# Shaping a minibinder against a Providencia glycosyltransferase

The target is a family 52 glycosyltransferase from Providencia heimbachae: DKTVSIFVGSRFKDILHTKNIENLESLITNIDNINSKYDSVIYLRHPRELSKNTFNMVEHHIETISEDYIYKLAKENNILNVIGFGSTCQLNVMNIPNVKIILLQTKLIRNDIVNSFSLFKNSNVSIYDID

The starting design is a 67-residue minibinder: MNEEKLEEQEKYLKKLRKIRPILDEKGIDLMDVYKLFSNEEMFNLMSSDMDPEDFIKLVEKRMEAKQ

One target helix presents acidic E67 and D68 beside aromatic Y71, with I65 in a nearby loop. Another carries T88, L91 and N92, followed by a loop from M94 to N98. The binder's first helix lies along E67, Y71 and N92, its second meets T88, L91 and L119, and its third reaches M94 and N95. Below, residues numbered up to 43 are the binder's, and those from 48 upward are the target's.

All structures and binding outcomes here are computational estimates, and none has been measured. Each mutant is made from, and compared with, the working design, meaning the best so far.

## Around target N92 and Y71

The first substitution is L30E, replacing a second-helix leucine that rests against target T88. Carrying it, the binder is predicted to attach more firmly, and this mutant becomes the working design. E30 keeps the T88 contact and adds a hydrogen bond to N92, which may outweigh the cost of approaching negatively charged E67.

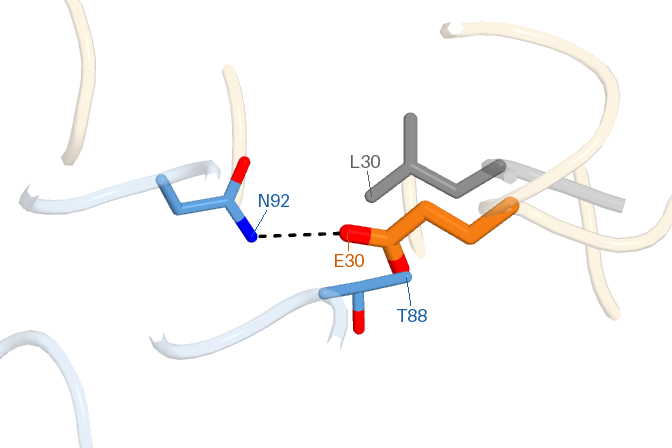
L30E beside target T88 and N92, with the old side chain gray, the new one orange and target residues blue. Each close-up shows one of several predicted models, with close polar atoms joined by dashes; a bond that most other predictions lack is treated as absent in the text.

Next come Q9I, E10I, L13I and L16R together. Q9 touches target Y71 and I96 and hydrogen-bonds to the N92 backbone, E10 grazes Y71, L13 contacts E67 and Y71, and L16 nestles among I65, E67 and N92. Predicted binding is far weaker than the working design's. No reliable bound arrangement emerges, so no single substitution can be blamed, and all are dropped.

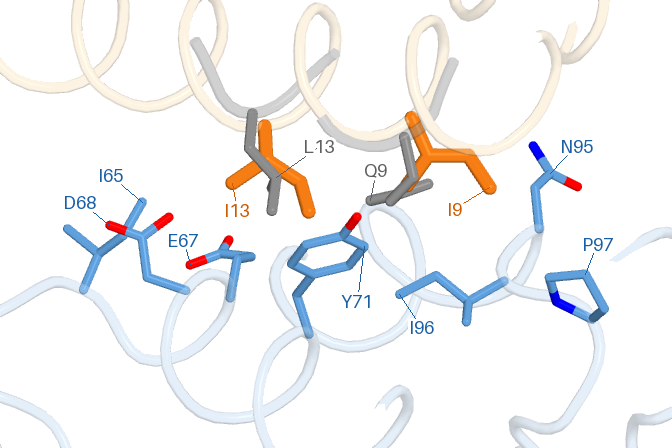
Q9I and L13I near target E67, D68, Y71 and I96.

Another mutant combines Q9M, Y12E, E30L and F43L. Binder Q9, Y12 and E30 all hydrogen-bond to target N92, while F43 leans on N95. According to the model, this set sharply decreases binding, and it is discarded. The binder's placement becomes uncertain, though disturbing so many partners of N92 is a plausible cause.

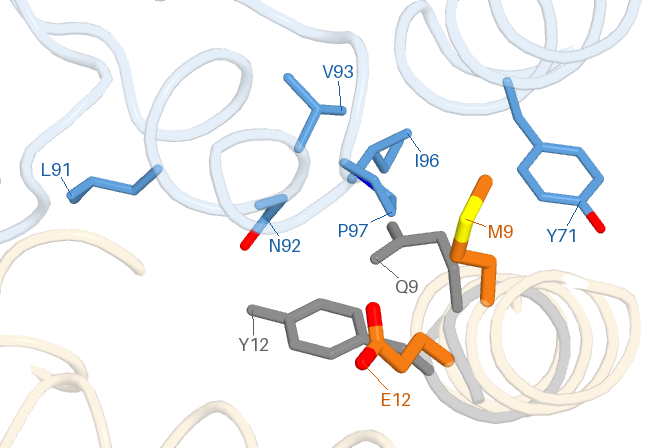
Q9M and Y12E near target Y71, N92 and I96.

## Along the first helix

K5W replaces a lysine lying against target P97. The modelled interface is about as strong as before, so K5 stays. Tryptophan touches N95 as well as P97, but the extra surface brings no evident benefit.

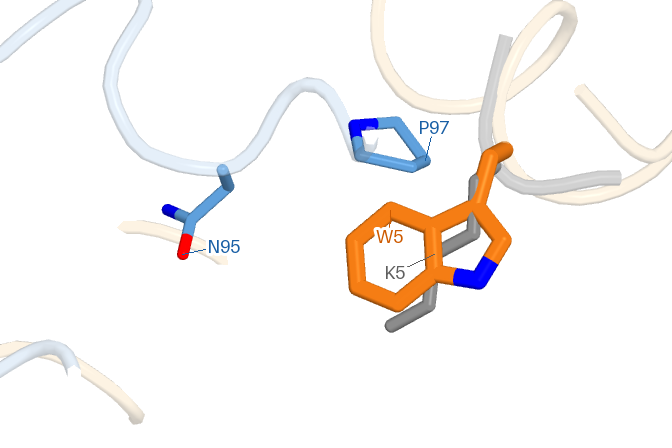
K5W beside target N95 and P97.

E10H changes a glutamate that only brushes target Y71. Predicted binding strength holds steady, and E10 is retained. Histidine makes equally slight contact, suggesting that this position contributes little.

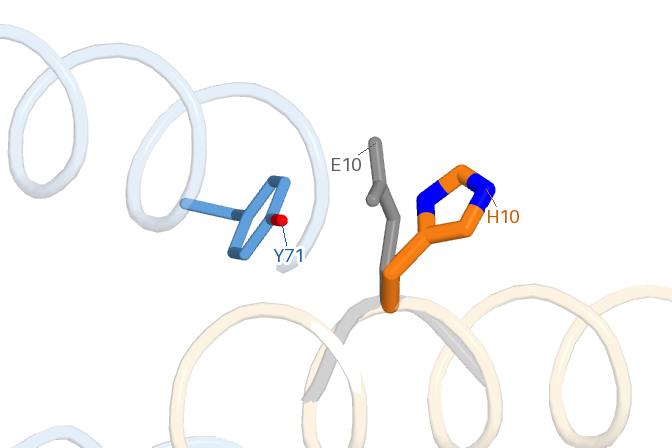
E10H beside target Y71.

L6R, L16F, R17K and E30F arrive together. L6 lies against target Y71, L16 contacts I65, E67 and N92, R17 forms a salt bridge with D68, and E30 meets T88 and N92. In the model, this mutant looks neither better nor worse, and it is set aside. F16 touches I65, T88 and N92, and K17 preserves the salt bridge. Position 30 loses its hydrogen bond and binder R20 its bridge to E67, so gains and losses may cancel.

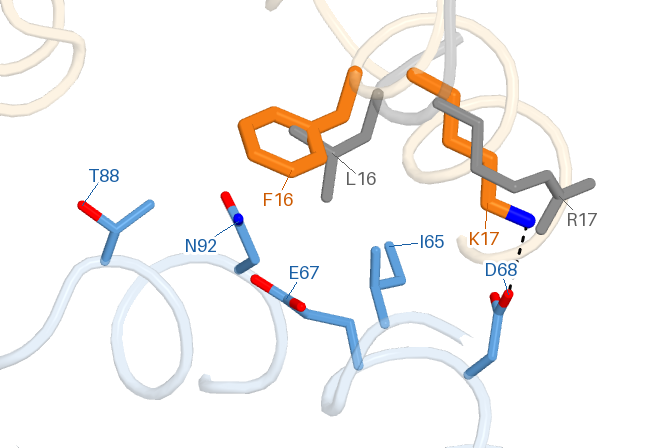
L16F and R17K among target I65, E67, D68, T88 and N92.

L16A shortens the leucine seated among target I65, E67 and N92. With alanine there, the binder is expected to attach far less firmly, so leucine stays. A16 has no lasting target contact, probably because a methyl group cannot fill the space.

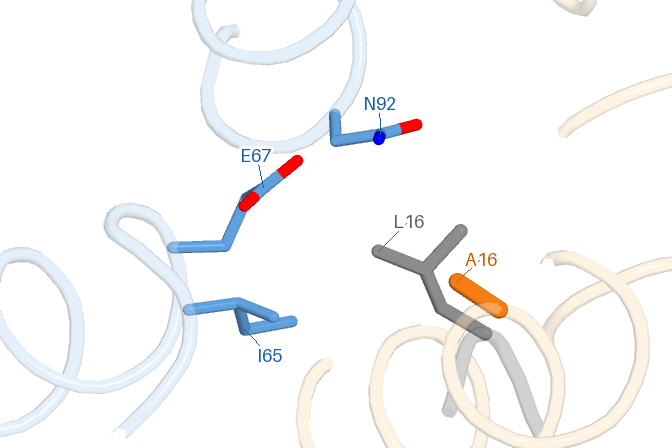
L16A facing target I65, E67 and N92.

M1L alters the binder's first residue, which touches target P97 and N98. Computed binding is on par with the working design, which keeps M1. Leucine makes no consistent contact, so the terminal contacts appear dispensable.

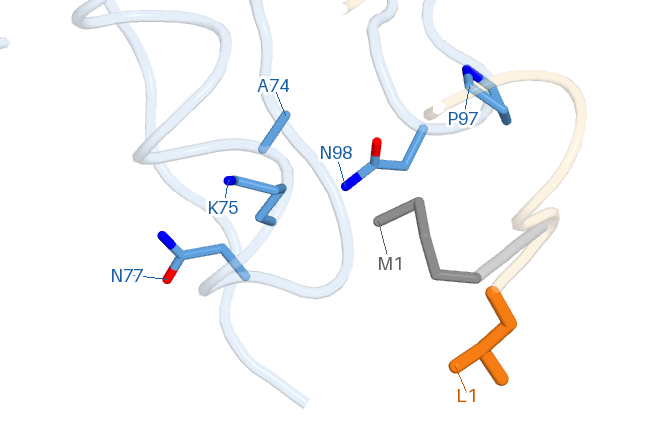
M1L near target P97 and N98.

## The acidic patch

L13N replaces a leucine lying against target E67 and Y71. According to the model, it increases binding, and it joins the working design. N13 gives up Y71 but still touches E67, and it hydrogen-bonds to D68 and the E67 backbone. A small amide likely suits this polar surface better than a hydrocarbon does.

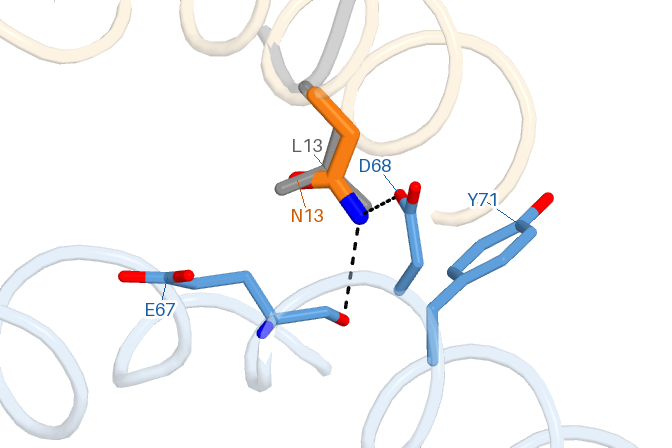
L13N beside target E67, D68 and Y71.

L16R, now alone, puts a positive charge where leucine contacts target I65, E67 and N92. The modelled interface weakens greatly, and the substitution is rejected. R16 forms a salt bridge with E67 but loses I65 and N92, while binder R20 loses its own bridge to E67. The new charge pair apparently just displaces an existing one, at the expense of nonpolar packing.

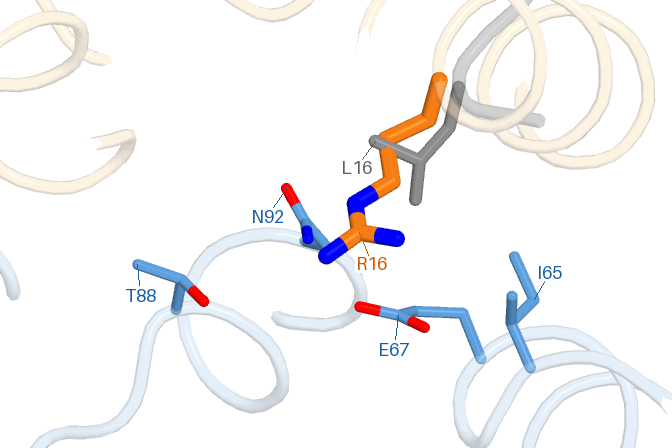
L16R among target I65, E67, T88 and N92.

## The third helix

N39A removes an amide that touches target M94 and hydrogen-bonds to the L119 backbone. Predicted binding strength persists, and N39 remains. Alanine only skims those residues, suggesting that the hydrogen bond adds little.

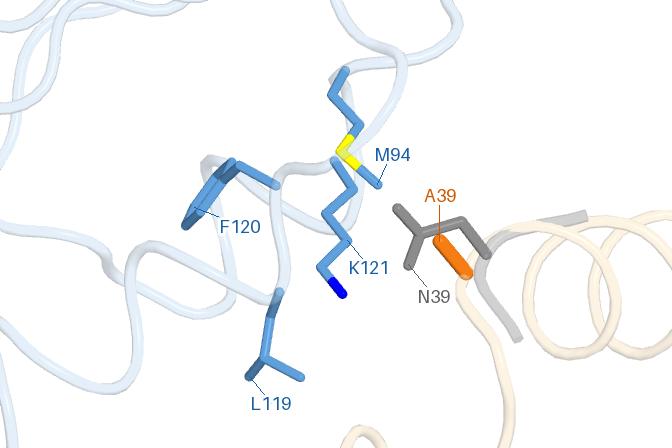
N39A near target M94, L119 and K121.

F43H exchanges the ring resting on target N95. This mutant looks like an equivalent binder in the model, so F43 is kept. Histidine maintains the contact and adds a hydrogen bond to N95, which may be no better than one to water.

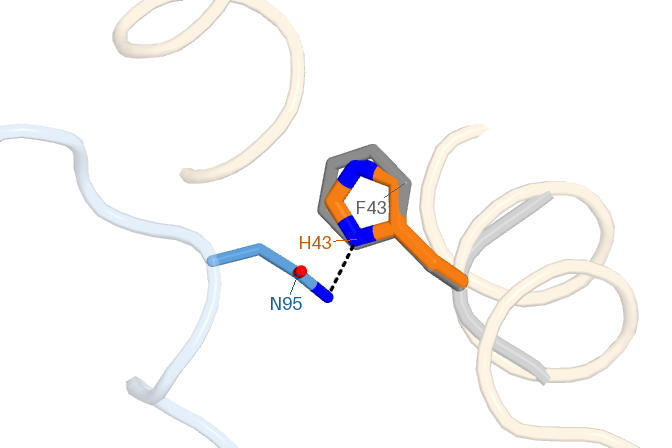
F43H beside target N95.

## Across the first and second helices

K5R, L6F, I19V and Y34H are made together. K5 touches target P97, L6 contacts Y71 and K75, and I19 has no regular target partner. Y34 lies against L91 and N92, hydrogen-bonding to both. Carrying these substitutions, the binder is predicted to attach more firmly, and all enter the working design.

F6 now spreads across Y71, A74, K75, I96 and P97, its backbone still hydrogen-bonded to Y71. R5 stays on P97, V19 remains out of contact, and H34 keeps the L91 contact and a hydrogen bond to N92. The broader packing of F6 is an attractive explanation, but no mutant isolates it.

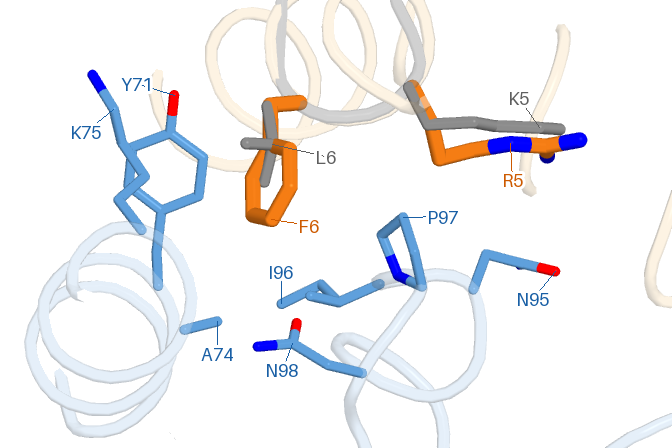
L6F and K5R near target Y71, A74, K75, I96 and P97.

The next mutant combines F6L, Q9I, N13L and L16A. F6 covers the patch around target Y71, Q9 and N13 supply hydrogen bonds, and L16 contacts I65, E67 and N92. Its predicted binding is far weaker, and the working design stands. L6 touches only Y71, positions 9 and 13 lose their hydrogen bonds, and A16 loses contact. L16A was very costly alone, so the others' shares are unclear.

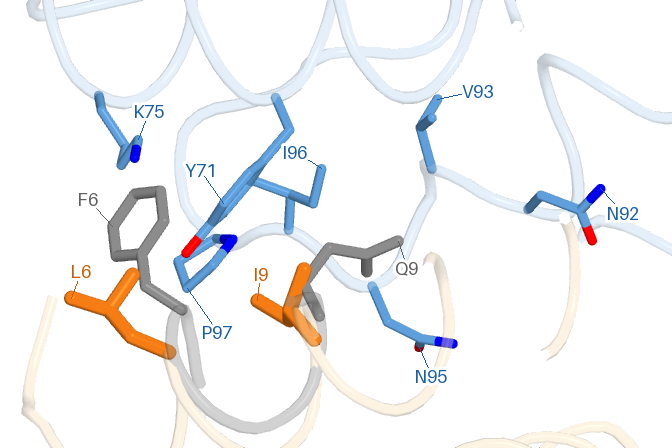
F6L and Q9I near target Y71, N92, I96 and P97.

D24E lengthens an aspartate in marginal contact with target R48. According to the model, binding is essentially unaffected, and D24 stays. Glutamate finds no steady partner, consistent with a position at the interface's edge.

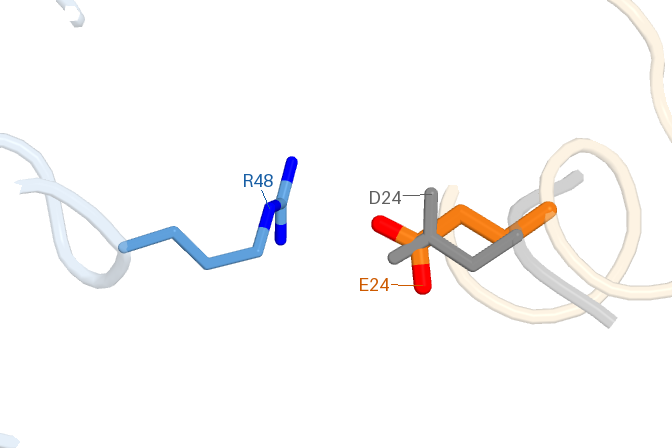
D24E near target R48.

H34F replaces the histidine that touches target L91 and hydrogen-bonds to N92. The modelled interface keeps its strength, and H34 is retained. Phenylalanine cannot form that bond but contacts T88, L91 and N92, so packing may compensate.

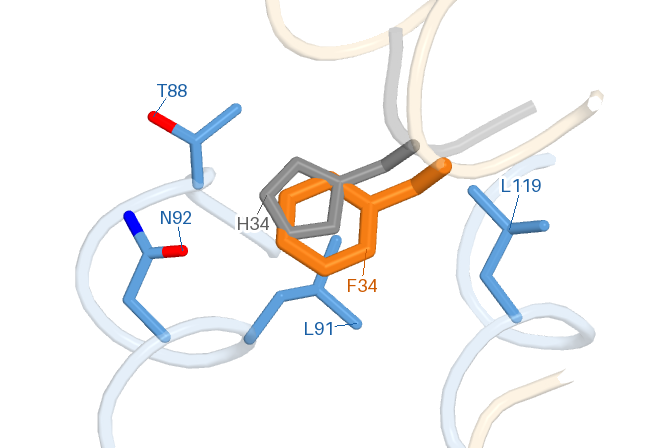
H34F among target T88, L91, N92 and L119.

L16I changes the branching of the side chain among target I65, E67 and N92. Predicted binding strength is about the same, and L16 remains. Isoleucine reaches the same partners, suggesting that nonpolar bulk matters more than exact shape.

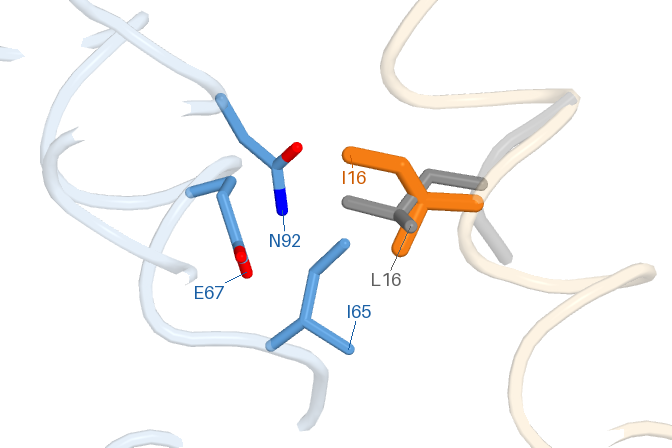
L16I among target I65, E67 and N92.

## What this target wants from a binder

The best design carries K5R, L6F, L13N, I19V, L30E and Y34H. It has a confidently modelled interface and is predicted to bind far better than the starting design: MNEERFEEQEKYNKKLRKVRPILDEKGIDEMDVHKLFSNEEMFNLMSSDMDPEDFIKLVEKRMEAKQ

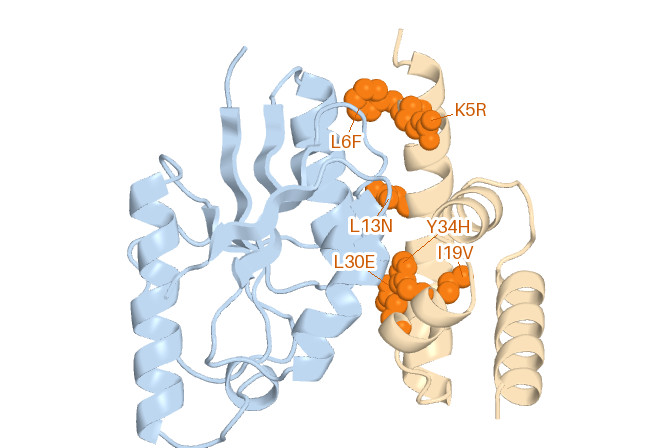
The final complex, with the target pale blue, the binder pale orange and side chains that differ from the start as orange spheres.

The predictions favor a substantial nonpolar side chain at binder position 16, against target I65, E67 and N92. Leucine and isoleucine both serve, while alanine and arginine should be avoided. They also favor polar side chains where hydrogen-bond partners wait: asparagine at 13 for E67 and D68, and glutamate at 30 for N92.

Phenylalanine at 6 covers the patch from Y71 to P97, although its benefit appears only alongside other substitutions. Position 34 accommodates different aromatic rings against L91. Q9 and Y12 hydrogen-bond to N92, and R17 and R20 pair with D68 and E67. None of these four is tested alone, but every mutant replacing Q9 fares badly, so preserving it is prudent.

Positions 1, 5, 10, 24, 39 and 43 tolerate the single substitutions tried, with no predicted gain. Above all, the predictions favor keeping the core filled and its polar partners matched, and avoiding a new salt bridge that sacrifices existing packing.